# Swapping side chains on a nanobody against a DUF4258 protein

How do you grip a surface that is both greasy and charged? The site on this target, a DUF4258 domain-containing protein from an Anaerolineales bacterium, mixes hydrophobic side chains with acids, arginines and exposed backbone. A binder has to cover the nonpolar patches without stranding polar groups away from water.

Target sequence: MTKINFELIREKVREGDYEISVHATERMRRRGITLDHVENAIISGEIIERDPRARPFPKCIFWGFTVPKGESIHVVCSITPKSKVVTVYFPEEDEWARDRYRAGEL

Starting nanobody: DVQLVESGGGLVQPGGSLRLSCAYSGSTSSIDFVDWYRQAPGKERELVAGITRKRLTGADSTNYADSVKGRFTISRDSAKNTVYLQMNSLKPEDTAVYYCNAFVSRGGRGYDYWGQGTQVTVSS

This is the structural model for those sequences.
């Protein structure tokens, strides 16, 4: 039984073998989130959600922090057909508890 | 600060080609991406093409609006601090003011800088 290994996205980002969606770049502009923040969240952050059955492609959420301010950011990535940053955002309290749990699931 | 100057606009016949240049200056090592936008009269400004410099590797990634894929090519010459938009097979609907935008990392935040725009007119 084959499981999707979302950890492989980290290696793809280290190698520069990934894409950034137009939607993600627009979110980065609107929120002031930099590419350093995105790449660091994927390399060193925690995978807080895995959705191997997501459509159109399996995806996961990385949780990392801005520097120097230390603000939580979420980076959503898909893994097939190629590793791709799908969107980015600052987690909001009405959707996330403690920056990592879906609201209403605690 | 980053300053952007567009050039290369003009009048061209349908099916023709133009190359736009976006020269950037200032704190250029902090630029995450450079995008071309366009705005036709009475329409909203829209993304045309973008080029991203990945921070860990320095490699470039490109994106295009569906309406220009296969006709336009974005490229970067870092030695000249310039991003180019090669526009081939131009159509009347490509007529617009084209704007260069840079997204710049500074002090742990990203900021947009815009050029003044260059007019492209595709007409018989």
């Amino acid at each position: 039984m084959t499981k999707i290994n979302f950890e492989l996205i980290r290696e793809k980002v280290r190698e520069g073998d990934y894409e950034i969606s137009v939607h993600a770049t627009e979110r980065m502009r609107r929120r002031g989130i930099t590419l350093d923040h995105v790449e660091n969240a994927i390399i060193s952050g925690e995978i807080i959600e895995r959705d191997p059955r997501a459509r159109p492609f399996p995806k996961c959420i990385f949780w990392g922090f801005t520097v120097p301010k230390g603000e939580s950011i979420h980076v959503v990535c898909s893994i097939t057909p190629k590793s791709k940053v799908v969107t980015v955002y600052f987690p909001e309290e009405d959707e996330w508890a403690r920056d990592r749990y879906r609201a209403g699931e605690l | 600060d980053v300053q952007l100057v567009e050039s290369g606009g003009g009048l061209v016949q349908p099916g023709g080609s133009l190359r736009l240049s976006c020269a950037y200056s200032g704190s250029t090592s902090s630029i995450d991406f450079v995008d071309w936008y366009r705005q036709a009269p009475g329409k909203e400004r829209e993304l045309v093409a973008g080029i991203t410099r990945k921070r860990l590797t320095g490699a470039d990634s490109t994106n295009y609006a569906d309406s220009v894929k296969g006709r336009f090519t974005i490229s970067r010459d870092s030695a000249k601090n310039t991003v180019y938009l090669q526009m081939n097979s131009l159509k009347p609907e490509d007529t617009a003011v084209y704007y260069c935008n840079a997204f710049v990392s500074r002090g742990g935040r990203g900021y947009d800088y815009w050029g003044q725009g260059t007019q492209v007119t595709v007409s018989s």

Numbering runs sequentially along each chain, with no antibody scheme. Every structure here is a model, and every verdict on binding comes from a calculation rather than a measurement. Each design is built from and compared with the baseline, the best design so far.

## Design 1: F33->Y + D112->S

With F33->Y + D112->S, predicted affinity decreases. In CDR1, F33 lies against the target's helical T25, M28 and R29, whereas tyrosine reaches only R29. In CDR3, D112 forms a salt bridge with that same arginine, which serine gives up. Either loss could matter, and the starting design remains the baseline.

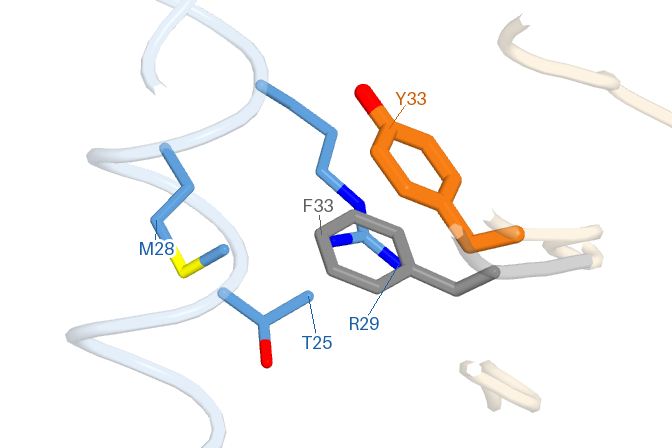
F33->Y beside target T25, M28 and R29, with the old side chain gray, the new one orange and target residues blue. Dashes in these pictures mark polar contacts in a single prediction; the text counts only contacts that most of the models share.

## Design 2: D32->E + F33->A + F103->L

The combination D32->E + F33->A + F103->L is predicted to be severely damaging. In the baseline, CDR1's D32 hydrogen-bonds to the backbone of target L35, while CDR3's F103 covers target M28, R29, G32 and I33. The variant has no reliable placement on the target. Removing both aromatic rings at once may leave too little to cover the area around target M28.

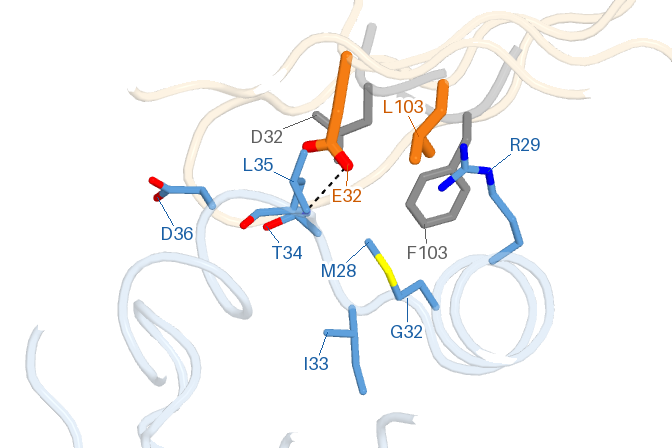
D32->E + F103->L near target M28, R29, G32, I33 and L35.

## Design 3: F103->R + D112->S

Predicted affinity increases with F103->R + D112->S. Arginine trades the ring's broad contact for a hydrogen bond to the backbone of target T25, while still lying against target R29. S112 only grazes R29, and the salt bridges to it from binder D112 and D35 both disappear.

Elsewhere, binder F33 shifts from target R29 toward I20 and L35, and framework Y37 gains a hydrogen bond to target E26. This rearrangement may outweigh the lost charge pairs. Since D112->S also appears in design 1, arginine is the likelier contributor, though it is never tested alone. Both swaps enter the baseline.

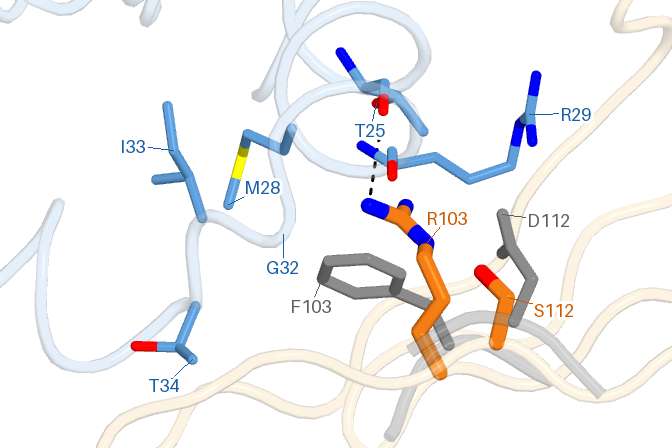
F103->R + D112->S around target T25, M28, R29 and G32.

## Design 4: D32->E + T52->A

D32->E + T52->A lowers predicted affinity. The longer glutamate extends position 32's contact from target L35 to T34 and hydrogen-bonds to the backbone of L35 and D36. In CDR2, however, T52 rests against target L35, while alanine merely brushes target I20. The lost packing may cost more than the new bonds repay, and the baseline stands.

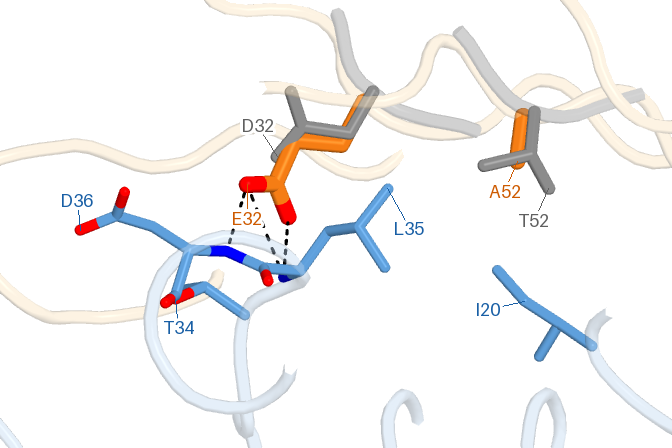
D32->E + T52->A with target I20, T34, L35 and D36.

## Design 5: F33->L + R109->L

For F33->L + R109->L, predicted affinity drops sharply. Baseline F33 nestles among target I20, T25, M28 and L35, and CDR3's R109 sits near the like-charged target K69. Leucines should keep the first site hydrophobic and relieve repulsion at the second, yet the complex cannot be modelled with confidence. The old contacts do not explain why.

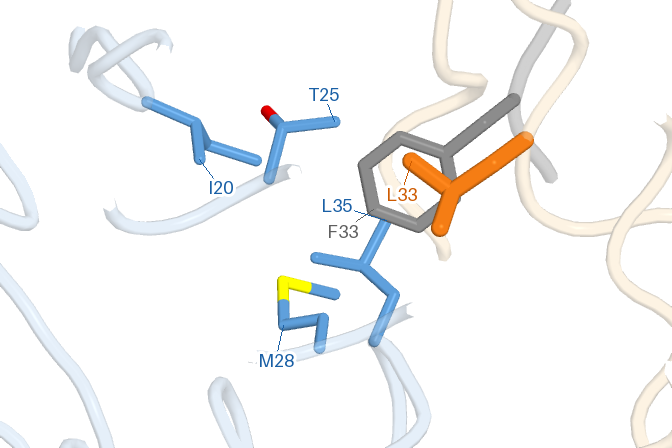
F33->L among target I20, T25, M28 and L35.

## Design 6: K54->V + G110->Y

The pair K54->V + G110->Y is predicted to do heavy damage. CDR2's K54 hydrogen-bonds to the loop backbone at target G16 and Y18, which valine's side chain cannot do. CDR3's G110 bonds backbone to backbone with target G32, a close approach that tyrosine could obstruct. No trustworthy complex emerges to tell these explanations apart.

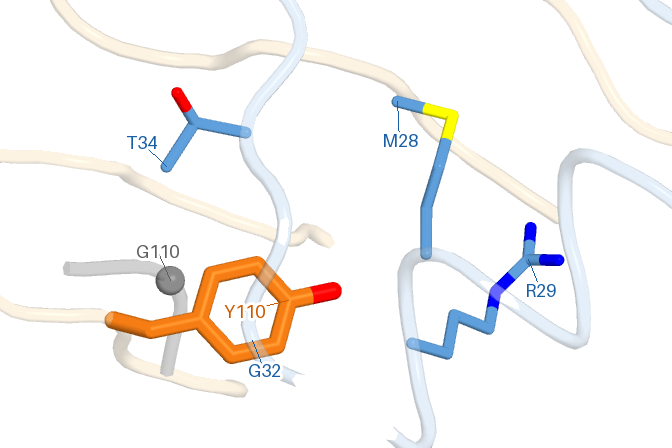
G110->Y near target M28, R29, G32 and T34.

## Design 7: S105->G + G108->L + G110->S

S105->G + G108->L + G110->S brings a large decrease in predicted affinity and leaves the binding geometry uncertain. In the baseline's CDR3, S105 touches target T34, and the backbones of G108 and G110 hydrogen-bond to target H37 and G32. Glycine can adopt backbone angles that other residues resist, so moving it around may reshape the loop.

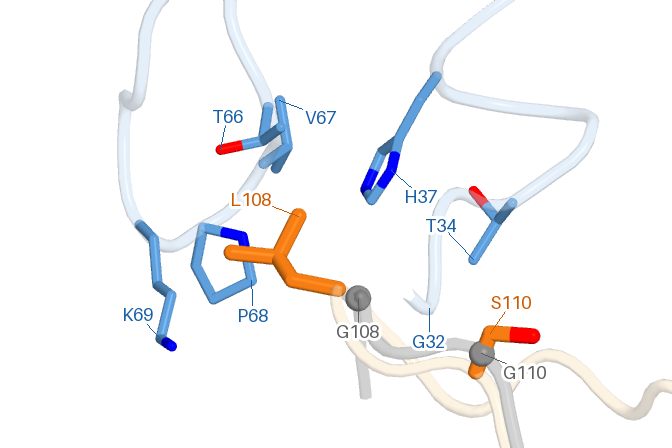
G108->L + G110->S laid onto the earlier design's pose, near target G32, T34, H37 and K69.

## Design 8: R55->K + T57->Y

Predicted affinity falls steeply with R55->K + T57->Y. CDR2's R55 lies along target L35 and forms a salt bridge with target D36, while T57 sits against target E15. Lysine keeps the charge but has less reach, and tyrosine needs much more room than threonine. Both are possible causes, but the variant finds no dependable fit to inspect.

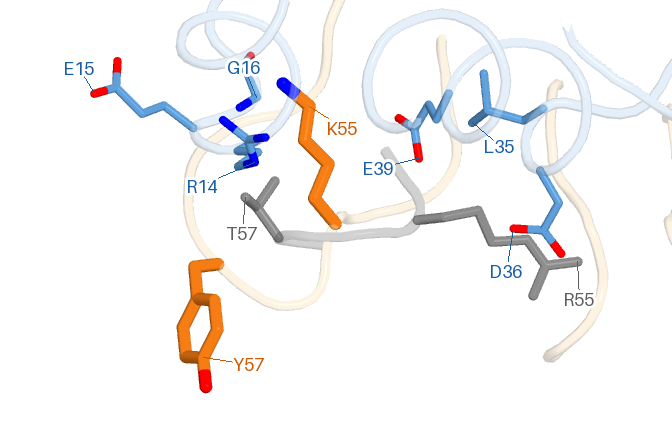
R55->K + T57->Y laid onto the earlier design's pose, near target E15, G16, L35 and D36.

## Design 9: D32->E + S105->L

Combining D32->E + S105->L is predicted to be very damaging. The original residues meet neighboring target positions, D32 at L35 and S105 at T34. Enlarging both may crowd this stretch. Glutamate is accommodated in design 4, which casts some suspicion on leucine, although the model is too uncertain to show a clash.

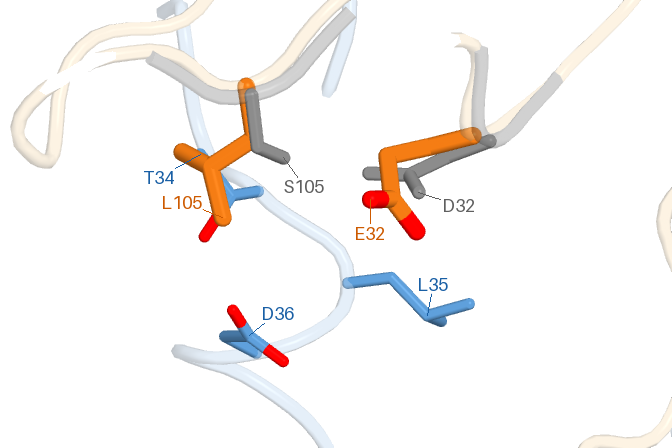
S105->L + D32->E laid onto the earlier design's pose, beside target T34, L35 and D36.

## Design 10: L56->D + R109->Y

With L56->D + R109->Y, predicted affinity decreases greatly, and no convincing complex forms. CDR2's L56 fits against target V13, E39 and I43. Aspartate would put a negative charge beside two hydrophobic residues and another acid, a likely mismatch. Tyrosine removes the charge near target K69, but its own effect cannot be separated.

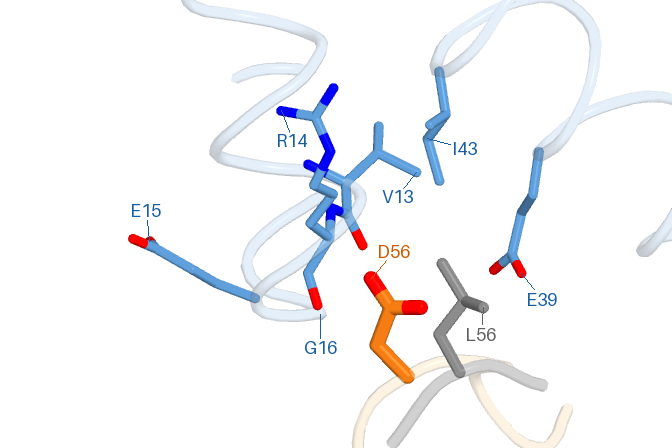
L56->D among target V13, R14, E39 and I43.

## Design 11: D35->S + G108->P

D35->S + G108->P is predicted to weaken binding drastically. In this baseline, CDR1's D35 makes only glancing contact with target T25, while the G108 backbone bonds to target H37. Proline restricts the backbone and has no amide hydrogen to donate, so it could disturb that bond. Without a credible docked structure, this remains a guess.

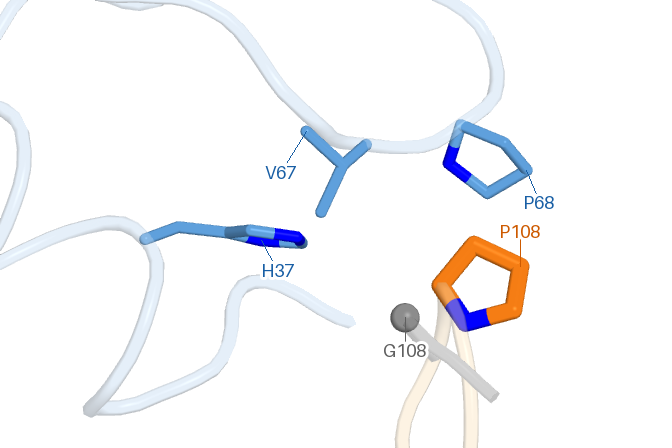
G108->P near target H37, V67 and P68.

## Design 12: F33->M + T57->N + R103->W

The swaps F33->M + T57->N + R103->W decrease predicted affinity. Methionine keeps target T25 and M28 and adds R29, but lets go of I20 and L35. Asparagine replaces threonine's packing against target E15 with a bond to its backbone. Tryptophan gives up arginine's bond to target T25, spreads over M28, R29 and G32, and bonds to the I33 backbone.

The salt bridge from binder D35 to target R29 returns, but binder Y37, N63 and G108 lose hydrogen bonds to target E26, T25 and H37, respectively. The interface partly resembles the starting one, suggesting that local gains come at the expense of the wider fit. The baseline is unchanged.

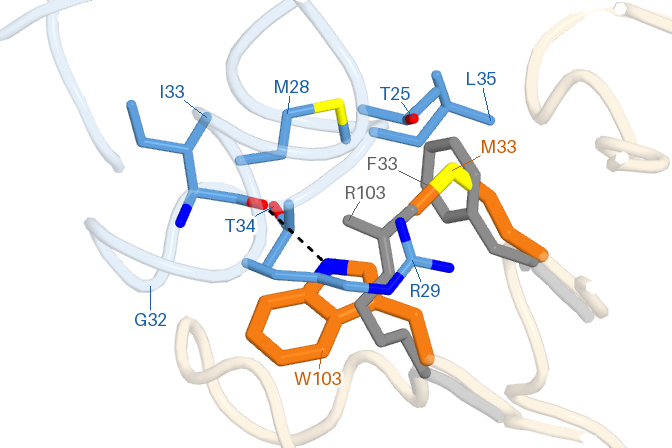
R103->W + F33->M around target T25, M28, R29, G32 and I33.

## Design 13: D32->E + F33->A + L56->I

D32->E + F33->A + L56->I is predicted to be advantageous. Glutamate adds contact with target T34 and a bond to the L35 backbone. Isoleucine keeps target E39 and I43, exchanges V13 for R14, and makes a backbone hydrogen bond to E39. Alanine surrenders all of the ring's lasting contacts, and binder R103 loses its bond to target T25.

Removing the ring may let neighboring residues settle closer, but no swap can be credited alone. Context evidently matters, because the same CDR1 pair appears in design 2, with different residues at binder positions 56, 103 and 112. All three swaps carry forward.

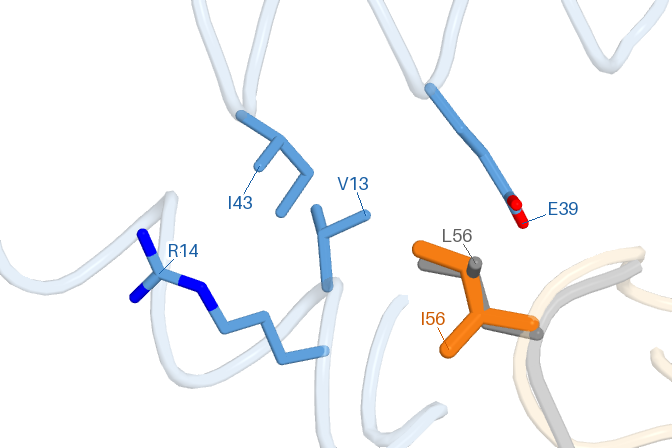
L56->I beside target V13, R14, E39 and I43.

## Design 14: T57->D + S105->D

Introducing T57->D + S105->D sends predicted affinity far down. Baseline T57 contacts target E15 and G16, and S105 contacts target T34. The first aspartate could repel E15, and the second could be costly to strip of water. The variant's position on the target is unresolved, so neither idea can be checked.

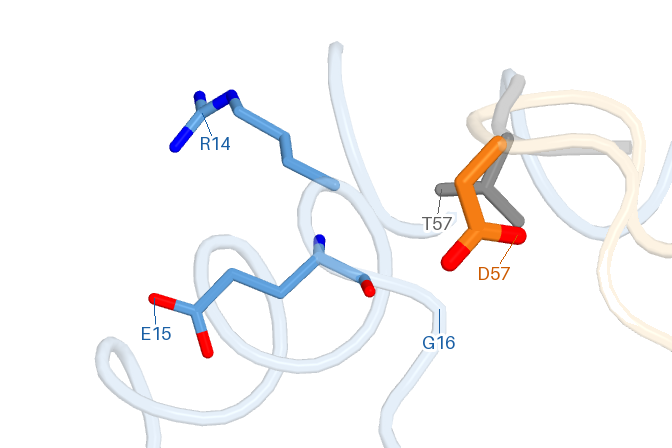
T57->D laid onto the earlier design's pose, near target R14, E15 and G16.

## Design 15: R55->K + R103->T

R55->K + R103->T is predicted to be strongly damaging. Lysine preserves contact with target L35 and D36 and the backbone bond to E39, but loses the D36 salt bridge. Threonine hardly reaches target R29, which arginine lay against.

Binder Y37 also loses its hold on target E26 and R29, and new interactions from binder D35 and T52 to R29 apparently fail to compensate. Along with design 8, this suggests that positive charge alone is not enough at position 55.

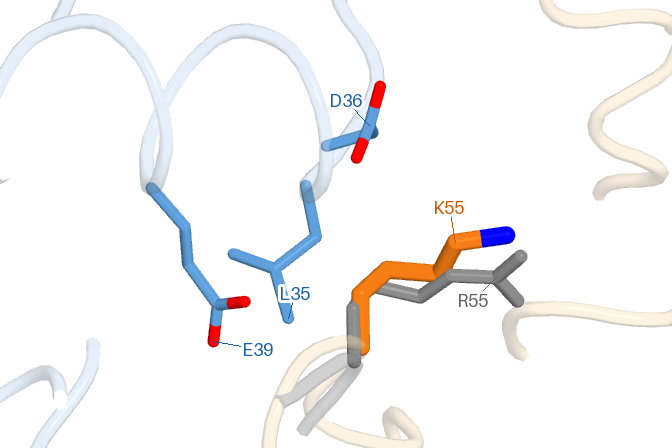
R55->K beside target L35, D36 and E39.

## Design 16: K54->N + R103->Y + S112->W

Under K54->N + R103->Y + S112->W, predicted affinity plunges and no well-defined complex remains. Asparagine may be too short to reproduce lysine's bonds to target G16 and Y18. Meanwhile, two bulky rings arrive near target R29, where R103 makes close contact and S112 very little. Either poor reach or crowding could be responsible.

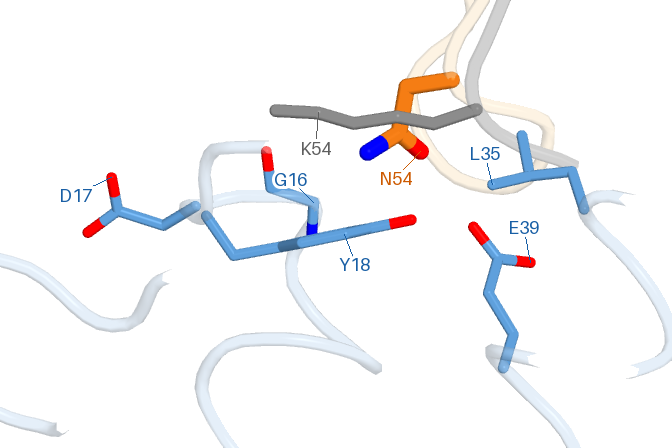
K54->N near target G16, D17, Y18, L35 and E39.

## What the predictions favor

The best design overall is design 13, which carries D32->E + F33->A + L56->I + F103->R + D112->S. Its predicted affinity is far higher than the starting design's, and its modelled interface is moderately confident.

Final nanobody: DVQLVESGGGLVQPGGSLRLSCAYSGSTSSIEAVDWYRQAPGKERELVAGITRKRITGADSTNYADSVKGRFTISRDSAKNTVYLQMNSLKPEDTAVYYCNARVSRGGRGYSYWGQGTQVTVSS

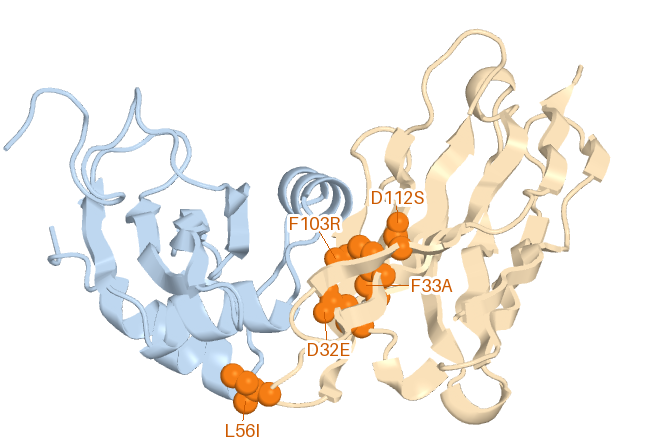
The whole final complex, with the target pale blue, the binder pale orange and side chains that differ from the start as orange spheres.

In CDR2, the predictions favor threonine at 52 against target I20 and L35, lysine at 54 for the G16 and Y18 backbone, and arginine at 55 for D36. Position 56 suits a branched hydrophobic side chain near target I43, and 57 a small neutral one beside target E15.

In CDR3, they favor arginine at 103 against target R29, serines at 105 and 112, and glycines at 108 and 110, whose backbones bond to target H37 and G32. In CDR1, glutamate at 32 reaches the target's L35 backbone, and 33 can be small, at least alongside the other retained swaps. Framework Y37, L47, N63 and W114 complete the interface along the target helix from V22 to R29.

The predictions argue against acids at binder positions 56 and 57, shortening 54 or 55, replacing the arginine at 103, and altering the glycines at 108 and 110. Because swaps always come in groups, these warnings are inferences, and a new contact is best judged by what happens to the rest of the interface.